# Recognition of a Roadblock/LAMTOR2 domain-containing protein by a helical minibinder

An aspartate stands out in one loop of the target, a Roadblock/LAMTOR2 domain-containing protein, placing a negative charge among valine, glycine and leucine. Beside this loop runs a helical surface of small and aliphatic side chains, with a histidine and a glutamate near one end and an arginine at the other. A 78-residue minibinder is modelled against this site.

Target sequence: MAHEADVLDELARLRARLPDVTGVLASGVDGLVLAHDAPDTHPETLAALSSAGLGIGLRLSDAAGDRSFRELLVRGEHGYVALYAAGSACVLTVLAGPRINVGRLHMEARRSGAYLAHLLDGTADDREDA

Starting binder sequence: MDSLDEVMSLVRKRMRELRAQGESGVDVFAEVTADVALEEPITKEVAEQVVAIIEGILLSMPNEEKKRKIEEKIKRIQ

The predicted pose of the binder on its target:
């Protein structure tokens, strides 16, 4: 069963919950874009960079003695790029303006990442909500 | 090729073909990205960007033998 529409719906809900989000992308760690709404970006390049960034973030967490990686946040002059693991196979990438509430960004994006992980890992119905 | 976007568009095309054949995963992605960079005429700047991406991806790869194979391959880029 194709999940593209469900993934796109979750990205839309994330944007609706966080008005200062300017782009969202869900991709496999293999660089394949699952769904996106990130105008003015090249989604395949962003996906590849997100996969590389996730690898670096995981390694940095290990080096710091903390194995509980949650997110990688890049703060630029005009906004943020944030990477969240969505299970072991996917990455949620969020682009945001400089005025976003970072704590709320992490909370909402981790929520969406968990939902996406459940959706993509739980393609069988026996992993139902019960 | 004189942009990372062009390289990654080609990589995407090859990855979708391989996925249709049942091939996927971070190791396939790293190898295909390296192969495109070796096969296509790219600038030094793009080659450096591609190598940086592959090196980041390698940090999350579990198969050490494939990782070392790709590491040797990226030394040939440039």
């Amino acid at each position: 069963m194709a999940h593209e529409a469900d993934v796109l719906d979750e990205l839309a809900r994330l944007r609706a919950r966080l008005p200062d989000v300017t782009g969202v992308l869900a991709s496999g760690v293999d660089g394949l874009v699952l769904a996106h709404d990130a105008p003015d970006t090249h989604p395949e390049t962003l996906a590849a960079l997100s996969s590389a960034g996730l690898g670096i973030g995981l390694r940095l967490s290990d080096a710091a003695g903390d194995r509980s990686f949650r997110e990688l946040l890049v703060r630029g002059e005009h906004g943020y790029v944030a990477l969240y693991a969505a299970g072991s196979a996917c990455v949620l990438t969020v682009l945001a303006g400089p005025r976003i509430n970072v704590g709320r960004l992490h909370m909402e994006a981790r929520r969406s990442g968990a939902y996406l992980a459940h959706l993509l890992d739980g393609t069988a119905d026996d992993r139902e909500d019960a | 090729m004189d942009s990372l976007d062009e390289v990654m568009s080609l990589v995407r095309k090859r990855m979708r073909e391989l996925r249709a054949q049942g091939e996927s995963g971070v190791d396939v992605f790293a190898e295909v990205t390296a192969d495109v960079a070796l096969e296509e005429p790219i600038t030094k700047e793009v080659a450096e960007q591609v190598v940086a991406i592959i090196e980041g991806i390698l940090l999350s790869m579990p198969n050490e033998e494939k990782k070392r194979k790709i590491e040797e391959k990226i030394k040939r880029i440039q």

All structures and changes in binding described here come from computation, not laboratory measurement. Each design makes one substitution in the baseline, the best binder up to that point, beginning with the starting sequence.

## G56A

Gly56, in the binder's third helix, only grazes target Ala52, Gly55 and Ile56. G56A seems to diminish predicted affinity. The added methyl group rests against target Ala52 and Ile56, and binder Arg16 gains contact with target Leu32, but binder Ile53, Ile57 and Leu59 each lose part of their packing. Even a methyl may be enough to hold the helices apart, and glycine stays.

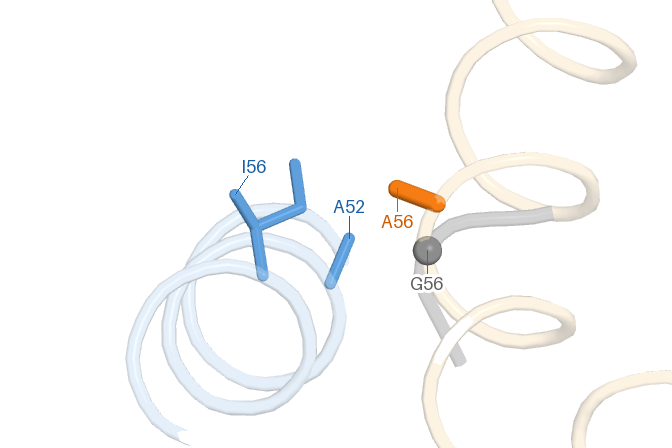
G56A beside target Ala52 and Ile56, with the old residue in gray, the new side chain in orange and target residues in blue. Dashes in these pictures mark polar contacts in a single prediction; the discussion ignores those that don't recur across predictions.

## I53F

Binder Ile53, also in the third helix, lies against target Ala48 and Leu49. In the presence of I53F, modelled binding appears greatly diminished. The variant cannot be placed reliably, so its contacts are unknown. A rigid aromatic ring is plausibly too large for the space that isoleucine fills.

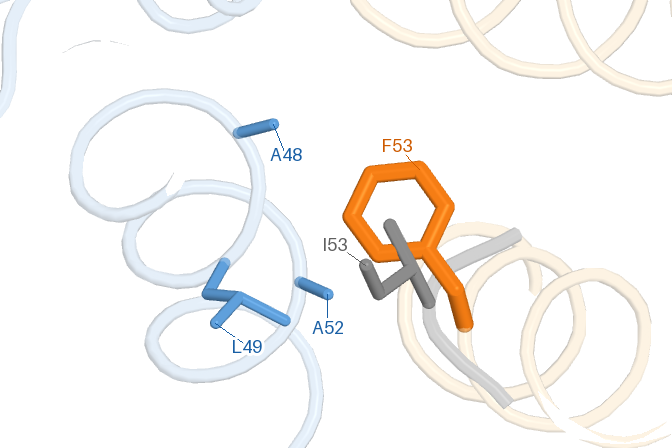
I53F with target Ala48, Leu49 and Ala52.

## I57F

One turn along, binder Ile57 covers target Ser51 and Ala52. Predicted binding by the I57F variant trails that of the baseline by a wide margin. No dependable arrangement of the complex emerges. Small target side chains allow a partner helix to approach closely, which may leave little room for a phenyl ring.

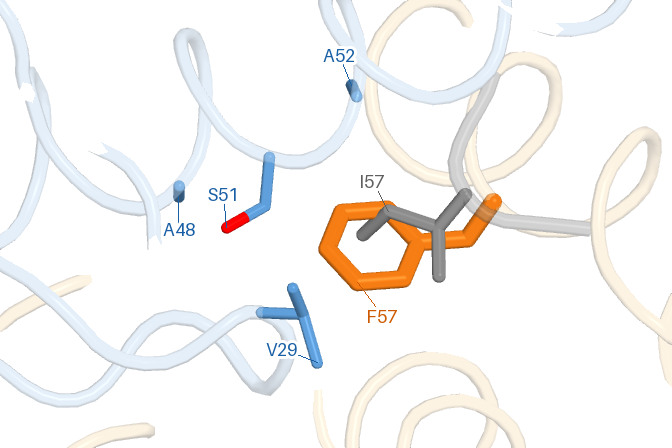
I57F with target Val29, Ala48, Ser51 and Ala52.

## D5S

Asp5, in the binder's first helix, touches target His42 and hydrogen-bonds to target Thr45. Swap in D5S and the design is expected to be a weaker binder. Serine keeps both interactions, although binder Ile57 loses touch with target Ser51. The local contacts do not explain the decline; the missing negative charge may matter.

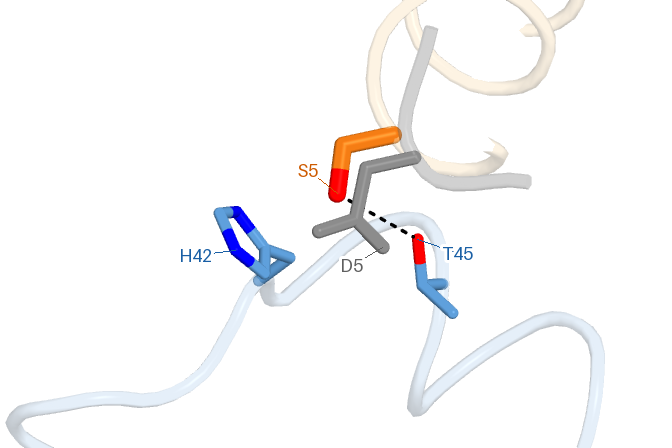
D5S with target His42 and Thr45.

## L59T

Leu59, in the binder's third helix, rests on target Gly55, Ile56 and Arg59. When L59T is introduced into the baseline, computed binding holds roughly steady. Threonine gives up that packing and forms a hydrogen bond to the backbone of target Gly55, which perhaps compensates. With no clear gain, leucine remains.

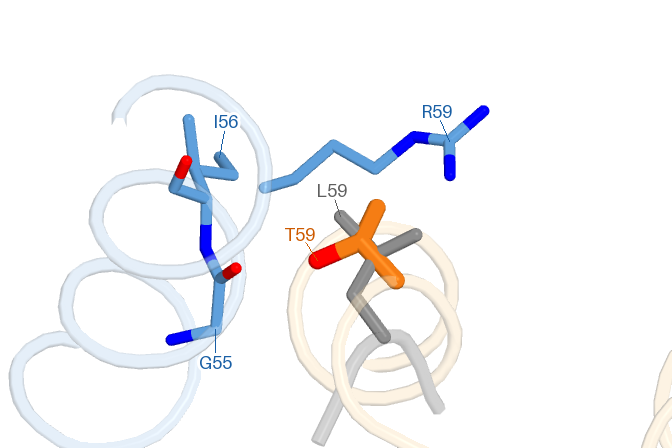
L59T with target Gly55, Ile56 and Arg59.

## L4Y

Binder Leu4 meets target Thr45 from the start of the first helix. L4Y seems to diminish predicted affinity sharply. The variant's position on the target is too uncertain for contacts to be assigned. Tyrosine is longer, flatter and more polar than leucine, and may fit poorly against the target helix.

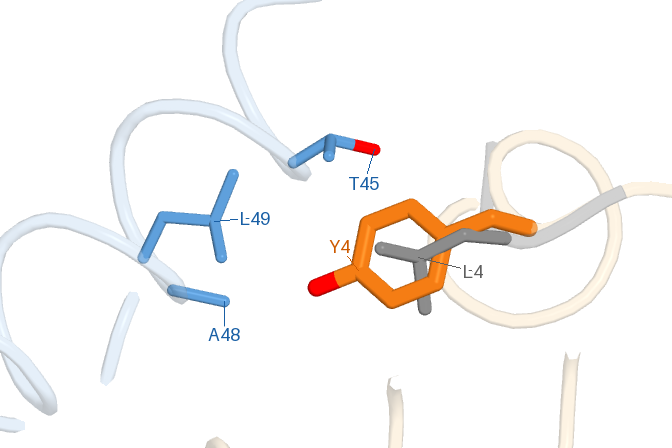
L4Y laid onto the baseline's pose, with target Thr45, Ala48 and Leu49.

## M8H

Met8, in the binder's first helix, stretches across target Glu44, Thr45 and Ala48. In the presence of M8H, modelled binding appears diminished, and no trustworthy binding geometry is found. A flexible methionine can follow an uneven surface in a way that a polar imidazole ring probably cannot.

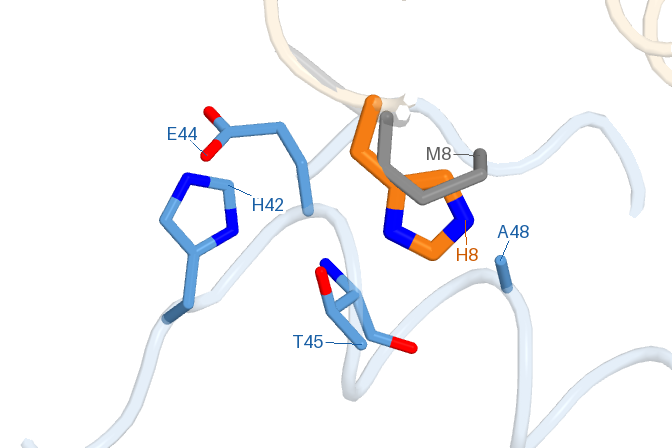
M8H laid onto the baseline's pose, with target His42, Glu44, Thr45 and Ala48.

## D5T

This design places threonine at binder Asp5, the partner of target His42 and Thr45. Computed binding by the D5T variant trails that of the baseline, and its placement is unresolved. Since serine also falls short, a hydroxyl seems an inadequate substitute for the carboxylate. The starting sequence is still the baseline.

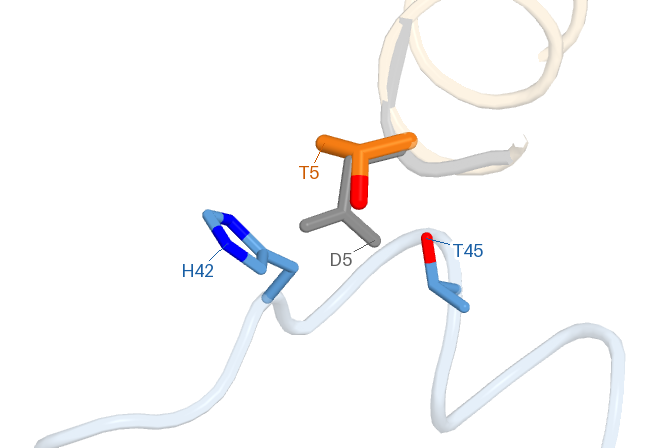
D5T with target His42 and Thr45.

## R19K

Arg19, late in the binder's first helix, forms a salt bridge with the target's loop aspartate, Asp30, and leans on target Leu32. Swap in R19K and the design ends up a far stronger binder by prediction. Lysine only brushes those residues, so the contacts do not account for the gain. It retains the positive charge in a slimmer group, which the loop may accommodate more easily. R19K joins the baseline.

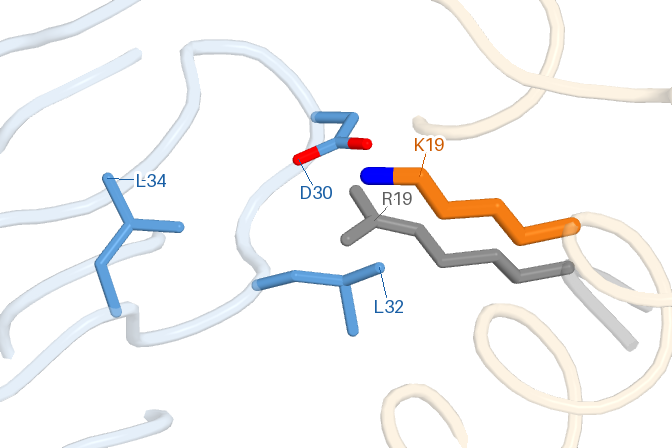
R19K with target Asp30, Leu32 and Leu34.

## G56A in the R19K background

Alanine again replaces binder Gly56, which still skims target Ala52, Gly55 and Ile56. When G56A is introduced into this baseline, predicted binding declines steeply. Alanine presses on target Ala52 and Ile56, while binder Ile53 loses contact with target Ala48. In both backgrounds, the new local packing appears to come at a neighbour's expense. Glycine is retained.

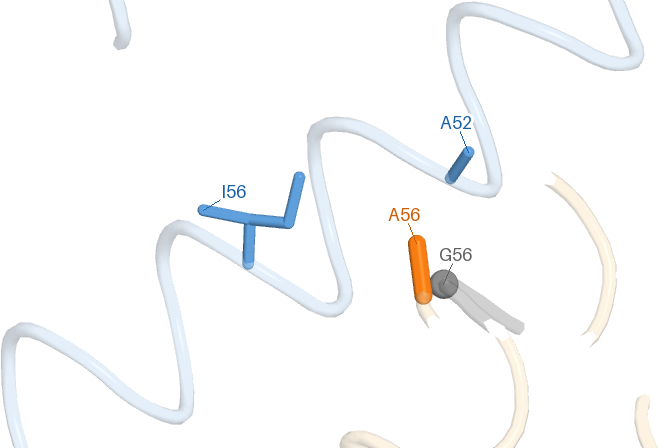
G56A in the R19K background, with target Ala52 and Ile56.

## I57L

Binder Ile57, seated on target Ser51 and Ala52, is exchanged for its isomer. I57L seems to enhance predicted affinity. Leucine touches the same residues, and elsewhere binder Lys19 now forms a salt bridge with target Asp30. Moving the branch point away from the backbone may let the binder settle better, without the bulk that phenylalanine adds. I57L is carried forward with R19K.

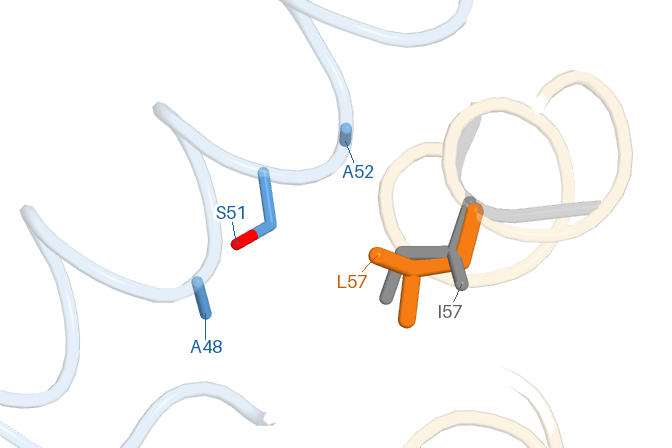
I57L with target Ala48, Ser51 and Ala52.

## K19H

Binder Lys19 now pairs with target Asp30 and lies against target Leu32. In the presence of K19H, computed binding appears diminished. Histidine keeps the leucine contact but loses the salt bridge, probably because it is shorter and mostly uncharged. Charge cannot be the whole explanation, since arginine also ranks below lysine. Lysine stays.

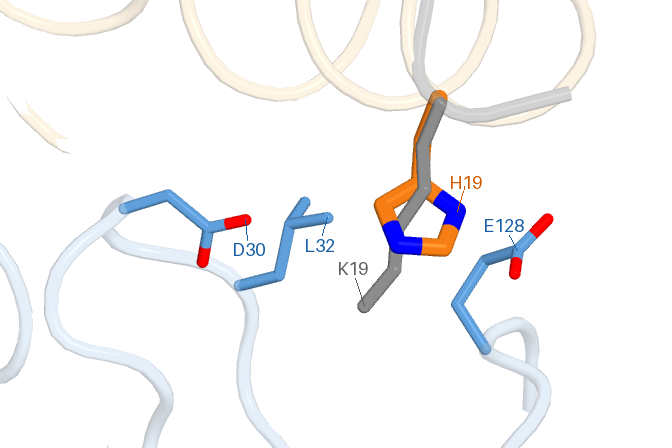
K19H with target Asp30, Leu32 and Glu128.

## S24R

Ser24, in a binder loop, hydrogen-bonds to target Asp30 in the current baseline. Modelled binding by the S24R variant trails that of the baseline. Despite its complementary charge, arginine finds no lasting contact with the target. The loss of a short, well-positioned hydrogen-bond donor is a likely cause.

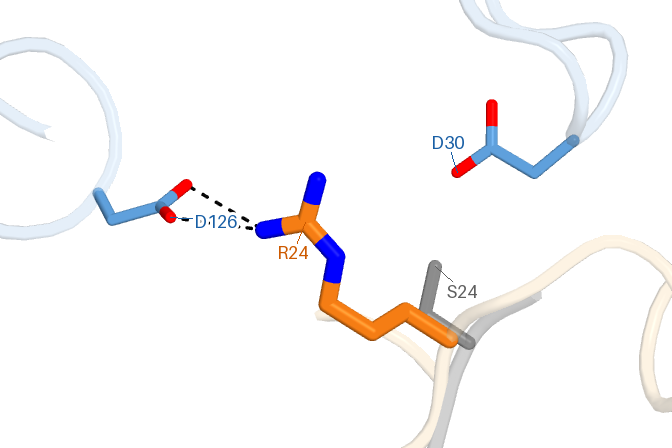
S24R with target Asp30 and Asp126.

## L59K

Lysine takes the place of binder Leu59, which contacts target Gly55, Ile56 and Arg59. Swap in L59K and the design is expected to be a much weaker binder. Lysine reaches the same residues, but brings a positive charge next to target Arg59. Because neutral threonine is tolerated in the starting sequence, repulsion or the cost of burying a charge is a likelier cause than the loss of leucine itself.

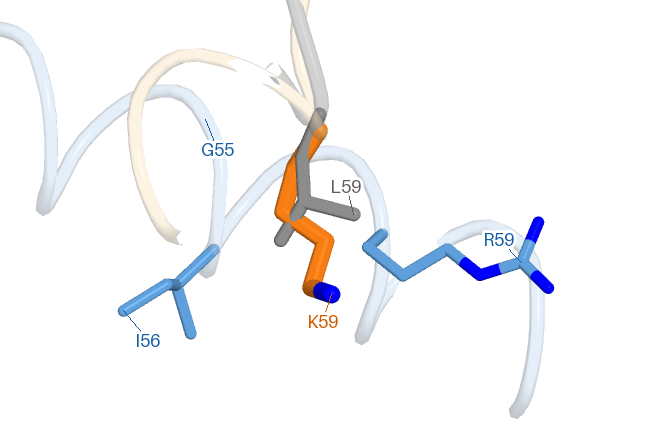
L59K with target Gly55, Ile56 and Arg59.

## F29T

Phe29, in the binder's second helix, spans the target's loop and helix, touching Asp30, Gly31 and Ala48. When F29T is introduced into the baseline, predicted binding declines greatly. Threonine hydrogen-bonds to the backbone of target Asp30 and touches target Leu32, and the binder shifts. Binder Val26 gains contact with target Asp30, but binder Asp5 loses its hydrogen bond to target Thr45, and binder Met8 and Arg12 lose their packing against target Thr45 and Glu44, respectively. The ring probably helps set the orientation of the whole binder.

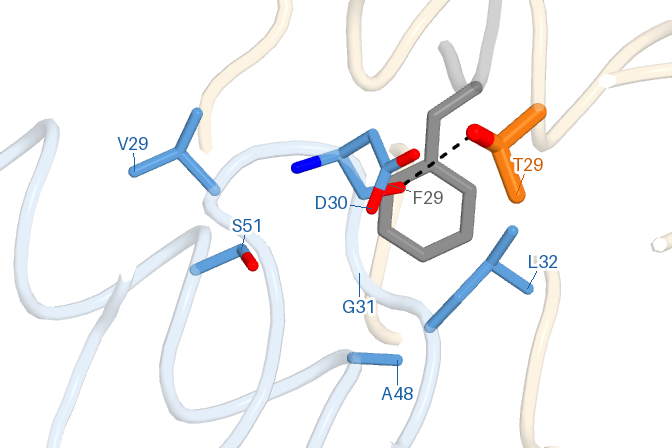
F29T with target Val29, Asp30, Gly31, Leu32, Ala48 and Ser51.

## M15I

Met15, in the binder's first helix, lies along target Asp30 and Leu32 in this baseline. M15I seems to diminish computed affinity. Isoleucine keeps target Leu32 but touches Gly31 in place of Asp30. Its shorter, β-branched side chain may follow the loop less well, and methionine is kept.

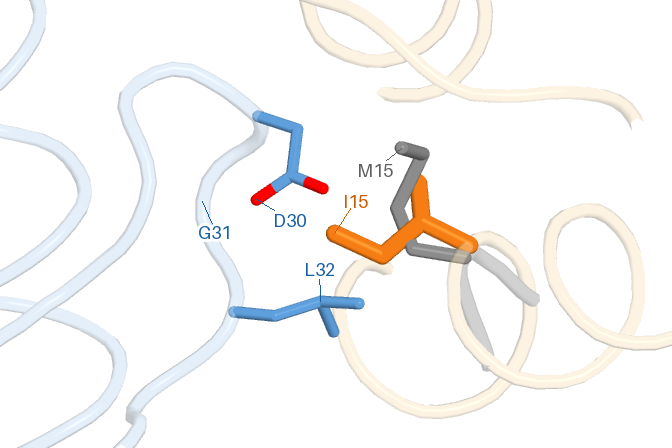
M15I with target Asp30, Gly31 and Leu32.

## R12S

Arg12, midway along the binder's first helix, rests against target Glu44 and forms a salt bridge with it. In the presence of R12S, modelled binding appears enhanced. Serine still touches the glutamate, without the ion pair, so the contacts alone offer no explanation. The bridge may not repay the cost of ordering and desolvating a long arginine. R12S enters the baseline.

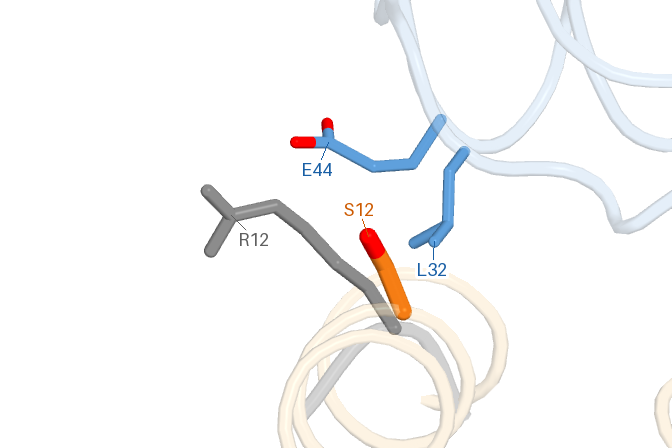
R12S with target Leu32 and Glu44.

## F29K

Lysine replaces binder Phe29, the ring over target Asp30, Gly31 and Ala48. Predicted binding by the F29K variant falls far behind that of the baseline. Lysine touches target Asp30 and hydrogen-bonds to its backbone, but leaves Gly31 and Ala48. Binder Val26 picks up target Val29, while binder Arg16 loses target Leu32 and binder Lys19 loses its salt bridge. As with threonine, a polar link to the loop seems a poor exchange for broad aromatic packing.

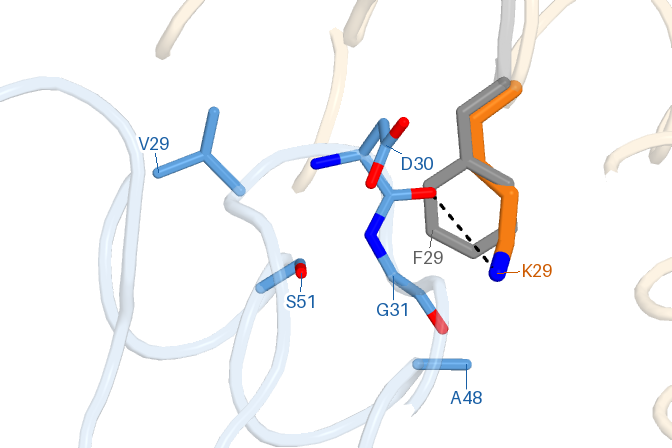
F29K with target Val29, Asp30, Gly31, Ala48 and Ser51.

## R12S, R19K and I57L together

The best design carries R12S, R19K and I57L. It is predicted to bind far better than the starting sequence, and its interface is modelled with confidence.

Final binder sequence: MDSLDEVMSLVSKRMRELKAQGESGVDVFAEVTADVALEEPITKEVAEQVVAIIEGLLLSMPNEEKKRKIEEKIKRIQ

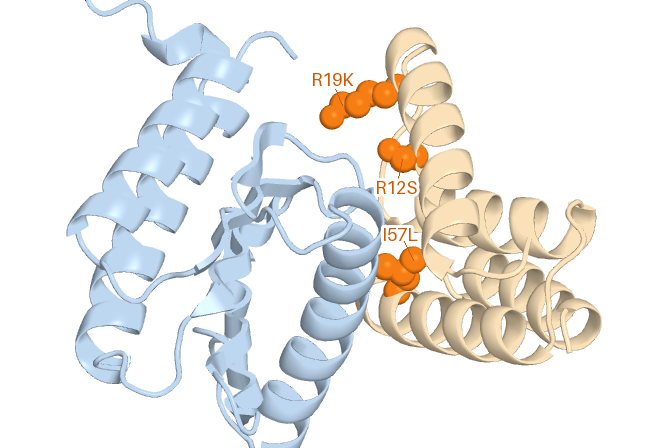
The final complex, with the target in pale blue, the binder in pale orange and the side chains changed by R12S, R19K and I57L as orange spheres.

## What the target wants from a binder

Along the target helix, the predictions favor a close aliphatic fit, supplied by binder Leu4, Met8, Ile53 and Leu57, with glycine at position 56. The ring-bearing replacements tried at those aliphatic positions all fare worse, as does alanine in place of the glycine. Binder position 59 accepts leucine or threonine, whereas lysine beside target Arg59 is strongly disfavored. Near target His42 and Thr45, aspartate is preferred to a small hydroxyl side chain at binder position 5. Binder Ser9 adds a hydrogen bond to that histidine, although its importance is untested.

At the target loop, the predictions favor binder Phe29 as an aromatic bridge to the helix, a flexible Met15 against target Leu32, and Lys19 facing target Asp30. Serine is preferred to arginine at binder positions 12 and 24. An opposite charge is therefore not sufficient reason to place arginine near this target's acidic residues: the modelled preference is for side chains whose size and shape preserve the fit of the whole interface.